# Annotated substitutions in a minibinder against an SH3b domain-containing protein

The target is an SH3b domain-containing protein from Bacillota, and the binder is a 79-residue minibinder.

Target sequence: MLTKLFAIAYMSGSLLTSTPSITTAPKADPNFEKAHFRFERYFFEDTHETAYITQDTKGKDIPEKTGMDQIELNQFDKVDLTGTNQYDYWKISVNGKEYYVDQESLTTDQDMIDRLKQKKEEQEKKEEASSWNGPILSASAGVNQGPSGKETYYNLPMEGVVSIMRSMGNNDPYWIREDGAKMLGDYVMVAAHLNIRPRGTIVETSLGKGIVCDTGGFASGNPTQLDIATTW

Starting binder sequence: NRAYIEAVRRIALRYIRRFARLIRRYFRRKGVPEDIQEEVEQLIEDVLERVENDEEMTEDEMLQAYIDFLDAVIEVLFG

Structure prediction before any mutation:
């Protein structure tokens, strides 16, 4: 007997469609229906599946938003999924005790968990690189040693460069940041050696994360150098 | 309006009877102890008798009786 048996009856509205043939009686009553649906949250289709927490959450004592938080559940925690239904809270077992957790915080899909772990690793690398504590490229500095190596700057019209990026499917806005950096979306525009760093490559710079969108003569002399587009 | 109140009474009884069908299916699936089943069946019988026979019930009282009945069943089943 599956949670879907209750879900099918609930979703179809078949329990509410009886119509008296000659009366003005309502076909359904929203208040009775609301009370009934609250009660249905306590009924689960039994299962015994390995599941994982997809985002930090709490296990509750009852399957309602007003339930009291009983345990902390961290992203990627492995739990036993013991009951499902069509409502917000599903039943889990941890160390032989039952809890109710937001179903949006659970998955049994191993591929989804693998993708989430990959996304978290990518985000941690992105945050780590964006916390650069070394010297910052400036108009007065002229040359800098940044997180990805030597940095210089240039100030040329970017219309042609932006057009090339558009033709590659980048529709992010071009704008000039407060510090004078030329931006494409959330990234600082940079020139690089395109054989090493093709257009679209994300790189770390002292001015934040950059996107390779251009090249220049400096690249033949120093293939790892970045030339940052600025108004300076 | 008396016709309207009787329509609401029929609705309330339909919801209670729908519940009774669902909970009996739950009992068969889960193997609920017989004394717990009897307690819930008594709650069903009591609310049906009240809603069916109390001619002075208002719409609000019928709804509240249904809510109280469901809360009582939750307490018996899930504590």

Every structure, contact and outcome described here comes from a structure prediction model; no assay has measured any of them.

1. The first mutant carries R25L, and its predicted engagement of the target intensifies by a plain margin over the starting design. Arg25 sits in helix 1 of the binder, where it makes only a marginal contact with the target's Leu5. Leu25 has no steady contact with the target at all, and the whole binder settles into a somewhat different pose. Little is given up at this position, since the arginine was doing little to begin with, but the contacts at residue 25 do not explain why the prediction improves. R25L is carried forward, and this mutant becomes the current lead.

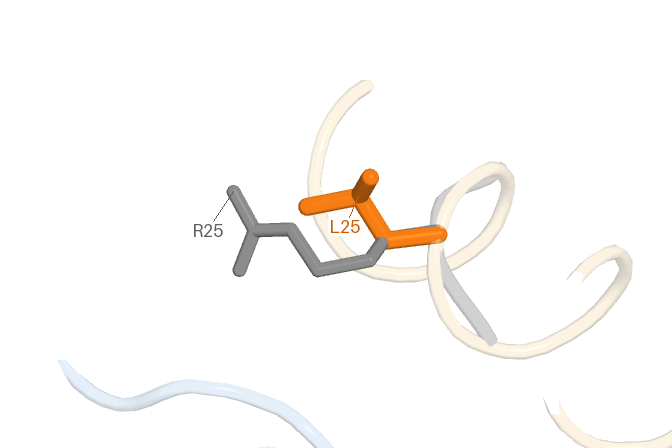
R25L, with the old binder (gray side chain) laid onto the new pose (orange side chain); no residue of the target, which is otherwise shown in blue, is close enough to be drawn. In every panel, a dashed line is a polar contact in that particular model; a bond that most other predictions lack is treated as absent in the text.

2. With L70Q, the binder appears to bind the target far less tightly in the prediction. Leu70 lies in helix 3, where its side chain rests against the target's Ala35 and Phe39. The model finds no reliable placement for the mutant, so there are no new contacts to read. One inference is that, in this sequence background, exchanging a hydrophobic side chain for a polar amide weakens the contact with Ala35 and Phe39. The substitution is dropped, and the R25L design remains the current lead.

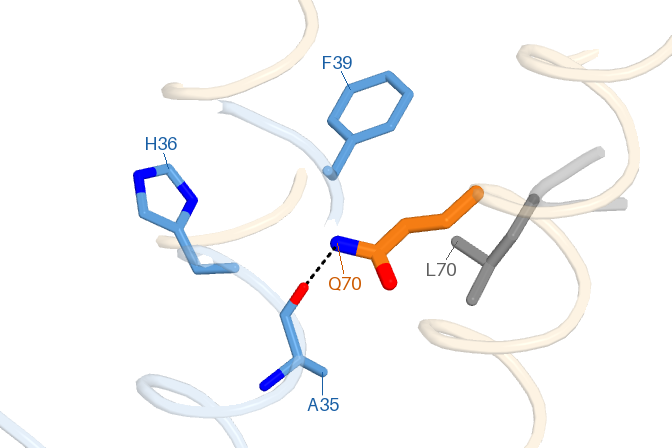
L70Q beside the target's Ala35, His36 and Phe39.

3. Logged: F19Y/L63F/Y66E. Predicted affinity for the target: much worsened. In the current lead, Phe19 of helix 1 makes a slight contact with the target's His36. In helix 3, Leu63 lies against Asn31 and Phe32, while Tyr66 lies against Phe32 and Ala35 and hydrogen-bonds to His36. Again the model gives no dependable pose for the mutant, so the fate of these contacts is unknown. Y66E puts a negative charge where an aromatic ring had met Phe32 and Ala35, which plausibly hurts, but the three substitutions arrive together and none can be singled out. All three are discarded.

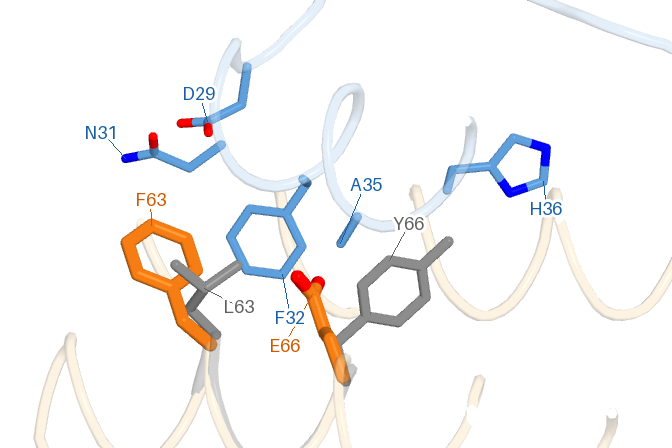
L63F and Y66E, with the variant laid onto the earlier design's pose, near the target's Asp29, Asn31, Phe32, Ala35 and His36.

4. Predicted binding by the R50E mutant resembles that of the current lead. Residue 50 is in helix 2, and neither the original arginine nor the new glutamate has a steady contact with the target. The substitution reverses the side chain's charge, which could matter a great deal inside an interface. Here the likely reason for the small effect is simply that the side chain is not in one. R50E brings no predicted gain, so the current lead keeps Arg50.

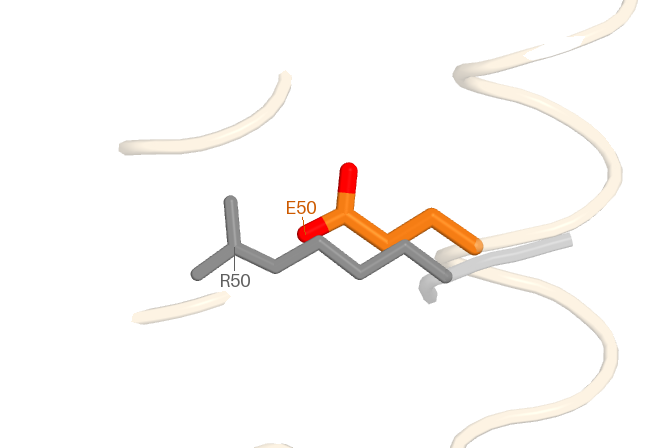
R50E in helix 2, with no target residue close enough to be drawn.

5. V40I/R50E/L70Q in the binder: likely a much poorer binder than the current lead, according to the model. Val40 and Arg50 are both in helix 2 and have no steady contact with the target, whereas Leu70 in helix 3 touches Ala35 and Phe39. No trustworthy pose emerges for the triple mutant. Earlier trials help with the reading: on this same lead, R50E alone changes little and L70Q alone is heavily damaging. L70Q is therefore probably enough to account for the drop, though V40I has not been tested by itself. Nothing is carried forward.

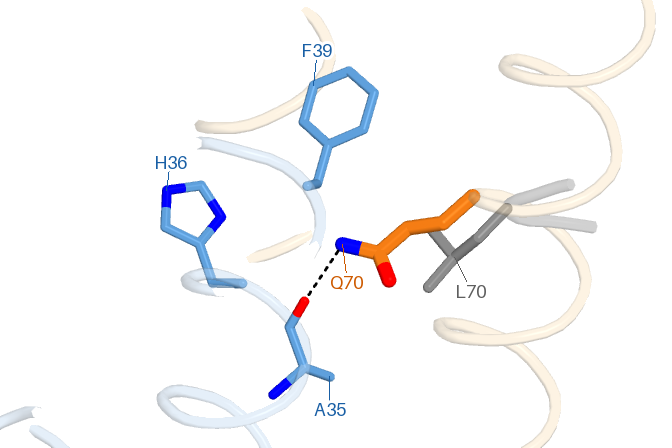
L70Q from the triple mutant, beside the target's Ala35, His36 and Phe39.

6. In silico, the affinity of the Y15W/L22V/Y66F mutant declines steeply relative to the current lead. Tyr15, in helix 1, sits against the target's Phe32 and Glu33 and hydrogen-bonds to Glu33 and to the backbone of Asp29. Trp15 keeps the contacts with Phe32 and Glu33 and adds His36, but both hydrogen bonds go. Phe66 still lies against Phe32 and Ala35, yet without a hydroxyl it cannot keep Tyr66's hydrogen bond to His36. At position 22, leucine's contacts with Gly13 and Leu15 give way to valine's with Ser12. The pose shifts, and the salt bridge between the binder's Arg18 and the target's Glu33 disappears. The combined loss of polar contacts may contribute, but the trial cannot divide the blame. The lead is unchanged.

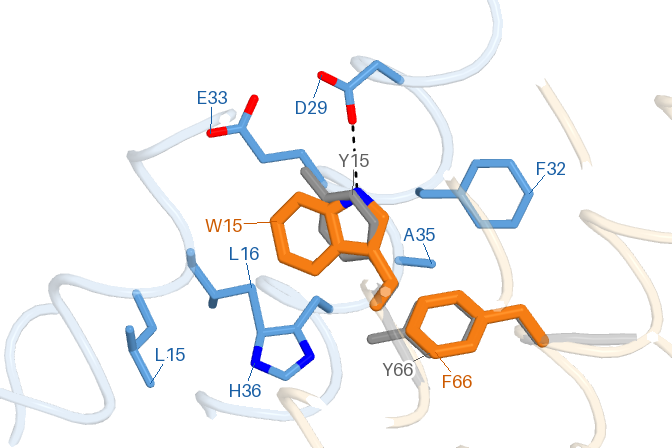
Y15W and Y66F, with the old binder laid onto the new pose, near the target's Leu15, Leu16, Asp29, Phe32, Glu33, Ala35 and His36.

7. Predicted engagement of the target by the V8I mutant wanes, by a plain but not drastic margin. Val8 is in helix 1 and has no steady contact with the target in the current lead; Ile8 gains only a faint one with Asp29. Elsewhere, the hydrogen bond from the binder's Tyr66 to the target's His36 is lost. Isoleucine is only slightly larger than valine and equally hydrophobic, so its chemistry offers no obvious reason for the decline, and the contacts do not settle the matter. Val8 stays.

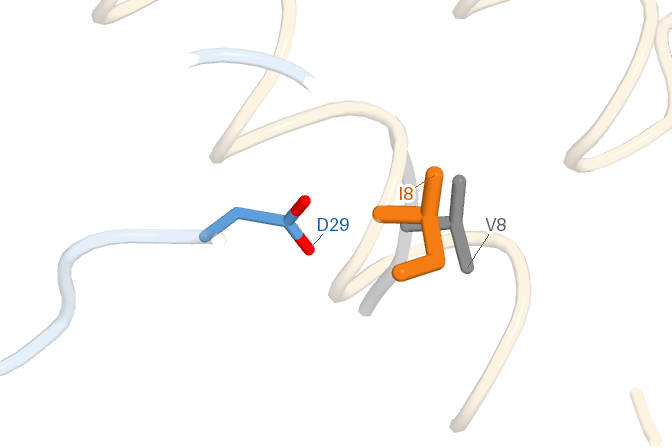
V8I near the target's Asp29.

8. With A7R/F19D/F27M, the binder appears to bind the target more tightly, a plain predicted gain. All three positions are in helix 1. Ala7 had no steady contact, while Arg7 lies against the target's Pro26. Phe19 had only grazed His36, while Asp19 hydrogen-bonds to it and also touches Phe39. Residue 27 lacks a steady contact before and after. The pose shifts: Tyr15 now meets His36, and Leu22 reaches Phe39 and Phe43. In exchange, Ile23 and Leu77 lose Phe43, and Tyr66 loses its hydrogen bond to His36. An acidic side chain is a reasonable polar partner for histidine, which may help at position 19, but the gain belongs to the set. All three substitutions join R25L in the new current lead.

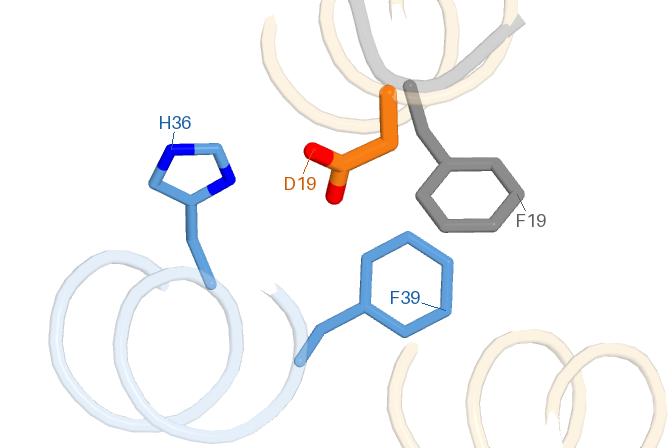
F19D, with the old binder laid onto the new pose, near the target's His36 and Phe39.

9. Logged: V8F/A12I/D19F. Predicted affinity for the target: much worsened. These helix 1 positions differ in the current lead. Val8 has a marginal contact with the target's Phe32, Ala12 sits firmly against that same ring, and Asp19 hydrogen-bonds to His36 while touching Phe39. The mutant has no pose the model can stand behind, so its contacts cannot be compared. D19F returns position 19 to its original phenylalanine, which has no side-chain group to hydrogen-bond with His36. That may be part of the cost, but the larger side chains at 8 and 12 are equally open to suspicion. The lead stands.

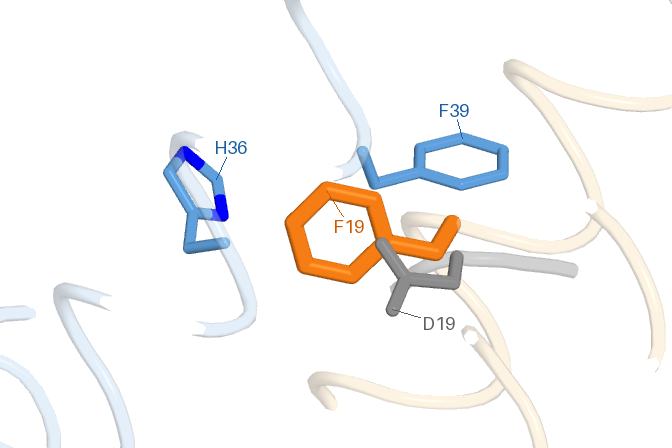
D19F near the target's His36 and Phe39.

10. Predicted binding by the L70W mutant trails far behind that of the current lead. Leu70 touches Ala35 and Phe39 of the target; Trp70 keeps Phe39, gives up Ala35 and reaches Phe43 instead. The pose shifts, and neighboring contacts suffer: Asp19 and Val73 both lose Phe39, and Leu22 loses Phe43. Tryptophan is much larger than leucine, so a likely reading is that its bulk does not fit here without disturbing the residues around it. More aromatic surface is no advantage in this prediction, and Leu70 is retained.

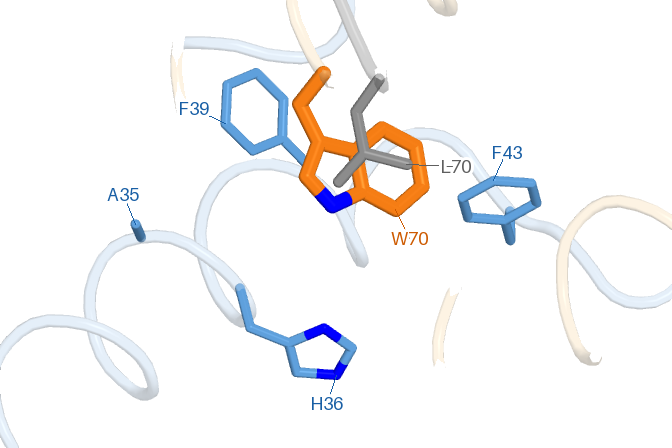
L70W near the target's Ala35, His36, Phe39 and Phe43.

11. L70Q in the binder: likely on par with the current lead. Gln70 still lies against the target's Ala35 and Phe39, and its side chain adds a hydrogen bond to the backbone of Ala35. The binder's Arg29 also gains a salt bridge with Glu45. The new hydrogen bond may offset the loss of hydrophobic character. The same substitution was heavily damaging in the earlier lead, which lacked A7R/F19D/F27M, so its effect depends on the surrounding sequence. The contacts do not show which of those three changes makes the difference. With no predicted gain, the lead keeps Leu70.

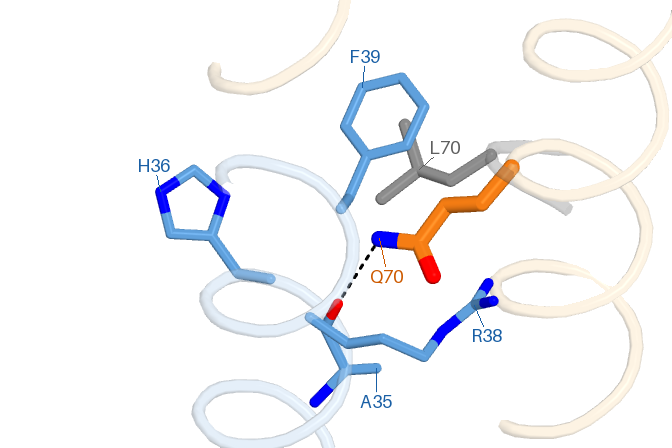
L70Q in the later background, near the target's Ala35, His36, Arg38 and Phe39.

12. In silico, the affinity of the Y15G/L63I/I74V mutant declines plainly relative to the current lead. Tyr15 touches the target's Phe32, Glu33 and His36 and hydrogen-bonds to Glu33; Gly15, having no side chain, keeps none of this. The helix 3 changes are gentler. Ile63 retains Asn31 and Phe32 and adds Ala28, and Val74 retains Phe39 and Tyr42. New contacts also form at the edge, with Val8 meeting Pro26, Glu59 touching Lys27 and Asp60 forming a salt bridge with Lys27. The missing tyrosine is the most visible loss and a plausible cause, though it is not isolated here. The lead is kept.

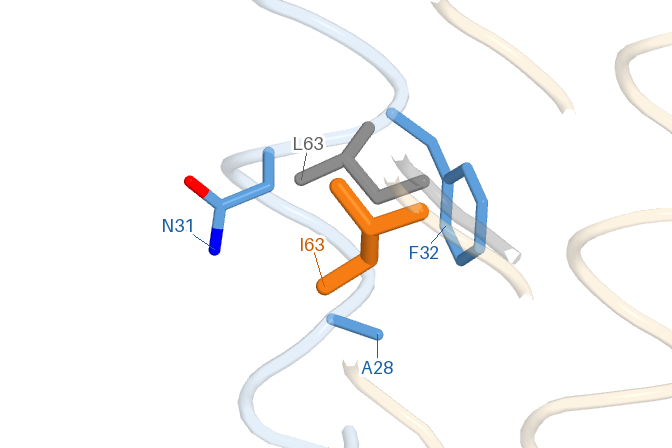
L63I near the target's Ala28, Asn31 and Phe32.

13. Predicted engagement of the target by the V8I mutant persists unchanged. Val8 has a slight contact with the target's Phe32, and Ile8 has similarly slight ones with Asp29 and Phe32. A small increase in size at the margin of the interface plausibly matters little. In the earlier lead this substitution was plainly unfavorable, so here too the background changes the answer, for reasons the contacts do not reveal. Val8 remains.

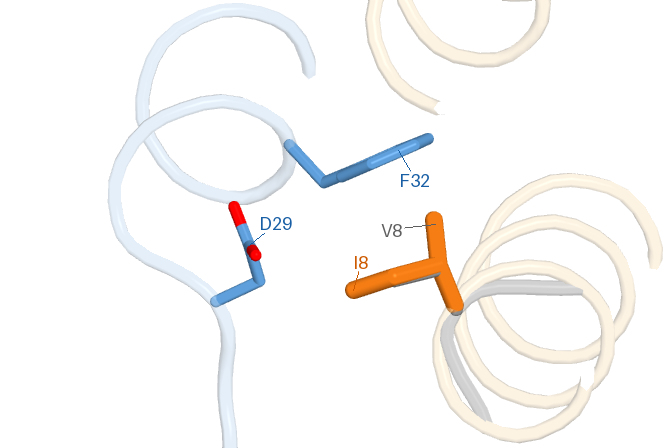
V8I, with the old binder laid onto the new pose, near the target's Asp29 and Phe32.

14. With L63T/Y66H/F78Y, the binder appears to bind the target far less tightly in the prediction. All three positions are in helix 3. Thr63 keeps Asn31 but loses Phe32, and His66 keeps Phe32 but loses Ala35. Tyr78 keeps Tyr42 and hydrogen-bonds to its backbone, but loses Phe43. In helix 1, Tyr15 loses His36, while Asp19 and Leu22 lose Phe39. Glu59 gains a hydrogen bond to the backbone of Lys27. The likely theme is that more polar side chains give up hydrophobic contact, although the share due to each is unknown. None is adopted.

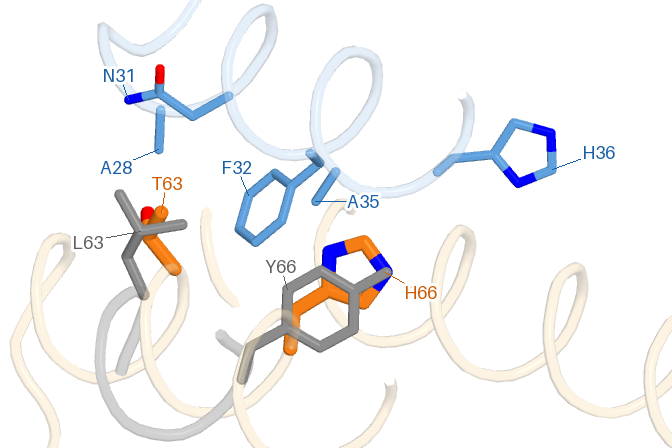
Y66H and L63T near the target's Ala28, Asn31, Phe32, Ala35 and His36.

15. Logged: R7A/L70Q/D71N. Predicted affinity for the target: maintained. Ala7 loses the contact that Arg7 made with the target's Pro26. Gln70 again touches Ala35 and Phe39 and hydrogen-bonds to the backbone of Ala35. Asp71 forms a salt bridge with Arg38; Asn71 has no charge but still hydrogen-bonds to that arginine, which may soften the change. As a set, the three are tolerated, although offsetting effects cannot be excluded. The current lead is not replaced.

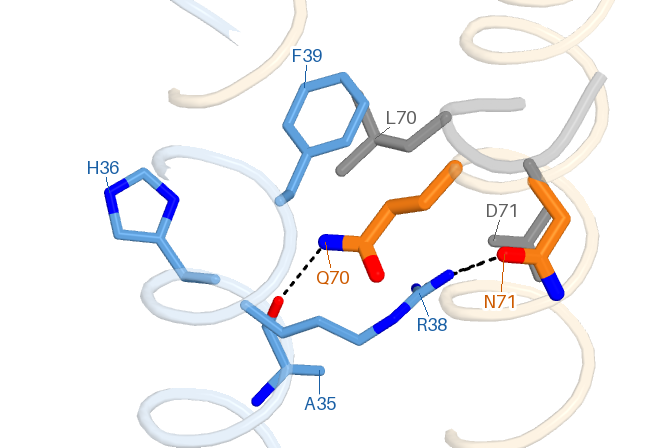
L70Q and D71N near the target's Ala35, His36, Arg38 and Phe39.

16. Predicted binding by the E59Y mutant resembles that of the current lead. Glu59, in helix 3, has no steady contact with the target. Tyr59 gains several: hydrogen bonds to Asp29 and Asn31, and contact with Asp29 and Phe32. A tyrosine can offer both a ring and a hydroxyl, so these contacts make chemical sense, yet they bring no predicted improvement, and the contacts do not say why. The lead keeps Glu59.

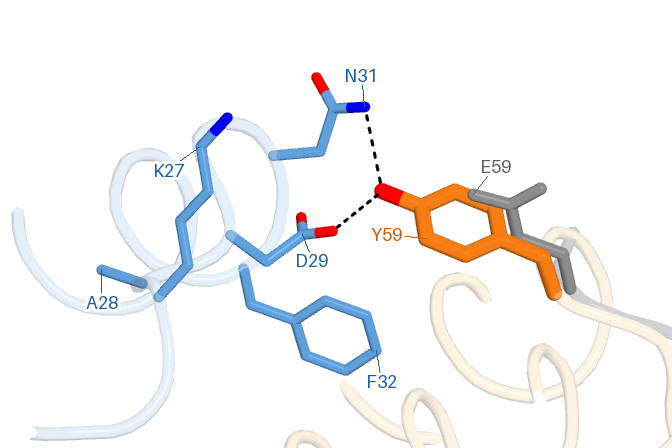
E59Y near the target's Lys27, Ala28, Asp29, Asn31 and Phe32.

The best design overall is the mutant from paragraph 8, which combines R25L with A7R/F19D/F27M. It is predicted to bind far better than the starting design.

Final binder sequence: NRAYIERVRRIALRYIRRDARLIRLYMRRKGVPEDIQEEVEQLIEDVLERVENDEEMTEDEMLQAYIDFLDAVIEVLFG

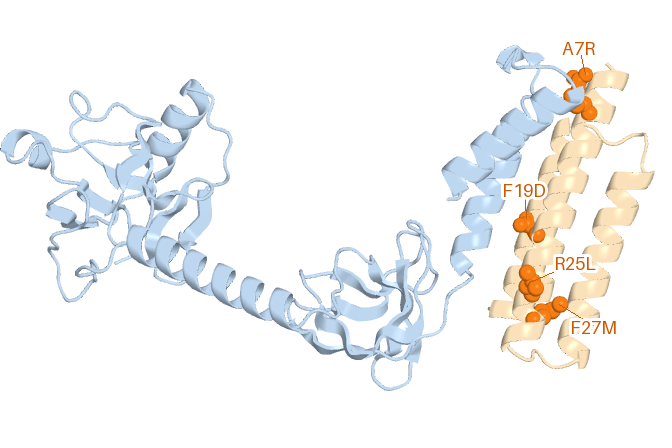
The whole final complex, with the target in pale blue, the binder in pale orange and the side chains that differ from the start as orange spheres.

What this target wants, as far as the predictions go, is a two-helix grip on its stretch from Pro26 to Asp46, which is rich in aromatic residues. Helix 1 of the binder brings Ile11, Ala12, Tyr15, Leu22 and Tyr26, and helix 3 brings Leu63, Tyr66, Leu70, Val73, Ile74 and Phe78. These mostly hydrophobic or aromatic side chains meet Phe32, Ala35, Phe39, Tyr42 and Phe43.

The predictions favor tyrosine at 15, since both mutants that replace it fare worse, though always alongside other changes. They favor a medium-sized side chain at 70: tryptophan is strongly disfavored, while glutamine is tolerated only in the later background. Leucine at 63 and tyrosine at 66 are the safer choices, because the replacements tried there all sit in losing combinations.

Polar partners belong around this core. Aspartate at 19 suits His36 and came in with a winning set, and at 71 either aspartate or asparagine can engage Arg38. Arg18 and Lys30 pair with the target's Glu33 and Asp46 in the final model, but neither was varied. Positions 50 and 59 appear forgiving. What to avoid is excess bulk at 70, polar replacements across the helix 3 core, and the assumption that a new contact, or a substitution judged in one background, will carry over into better predicted binding.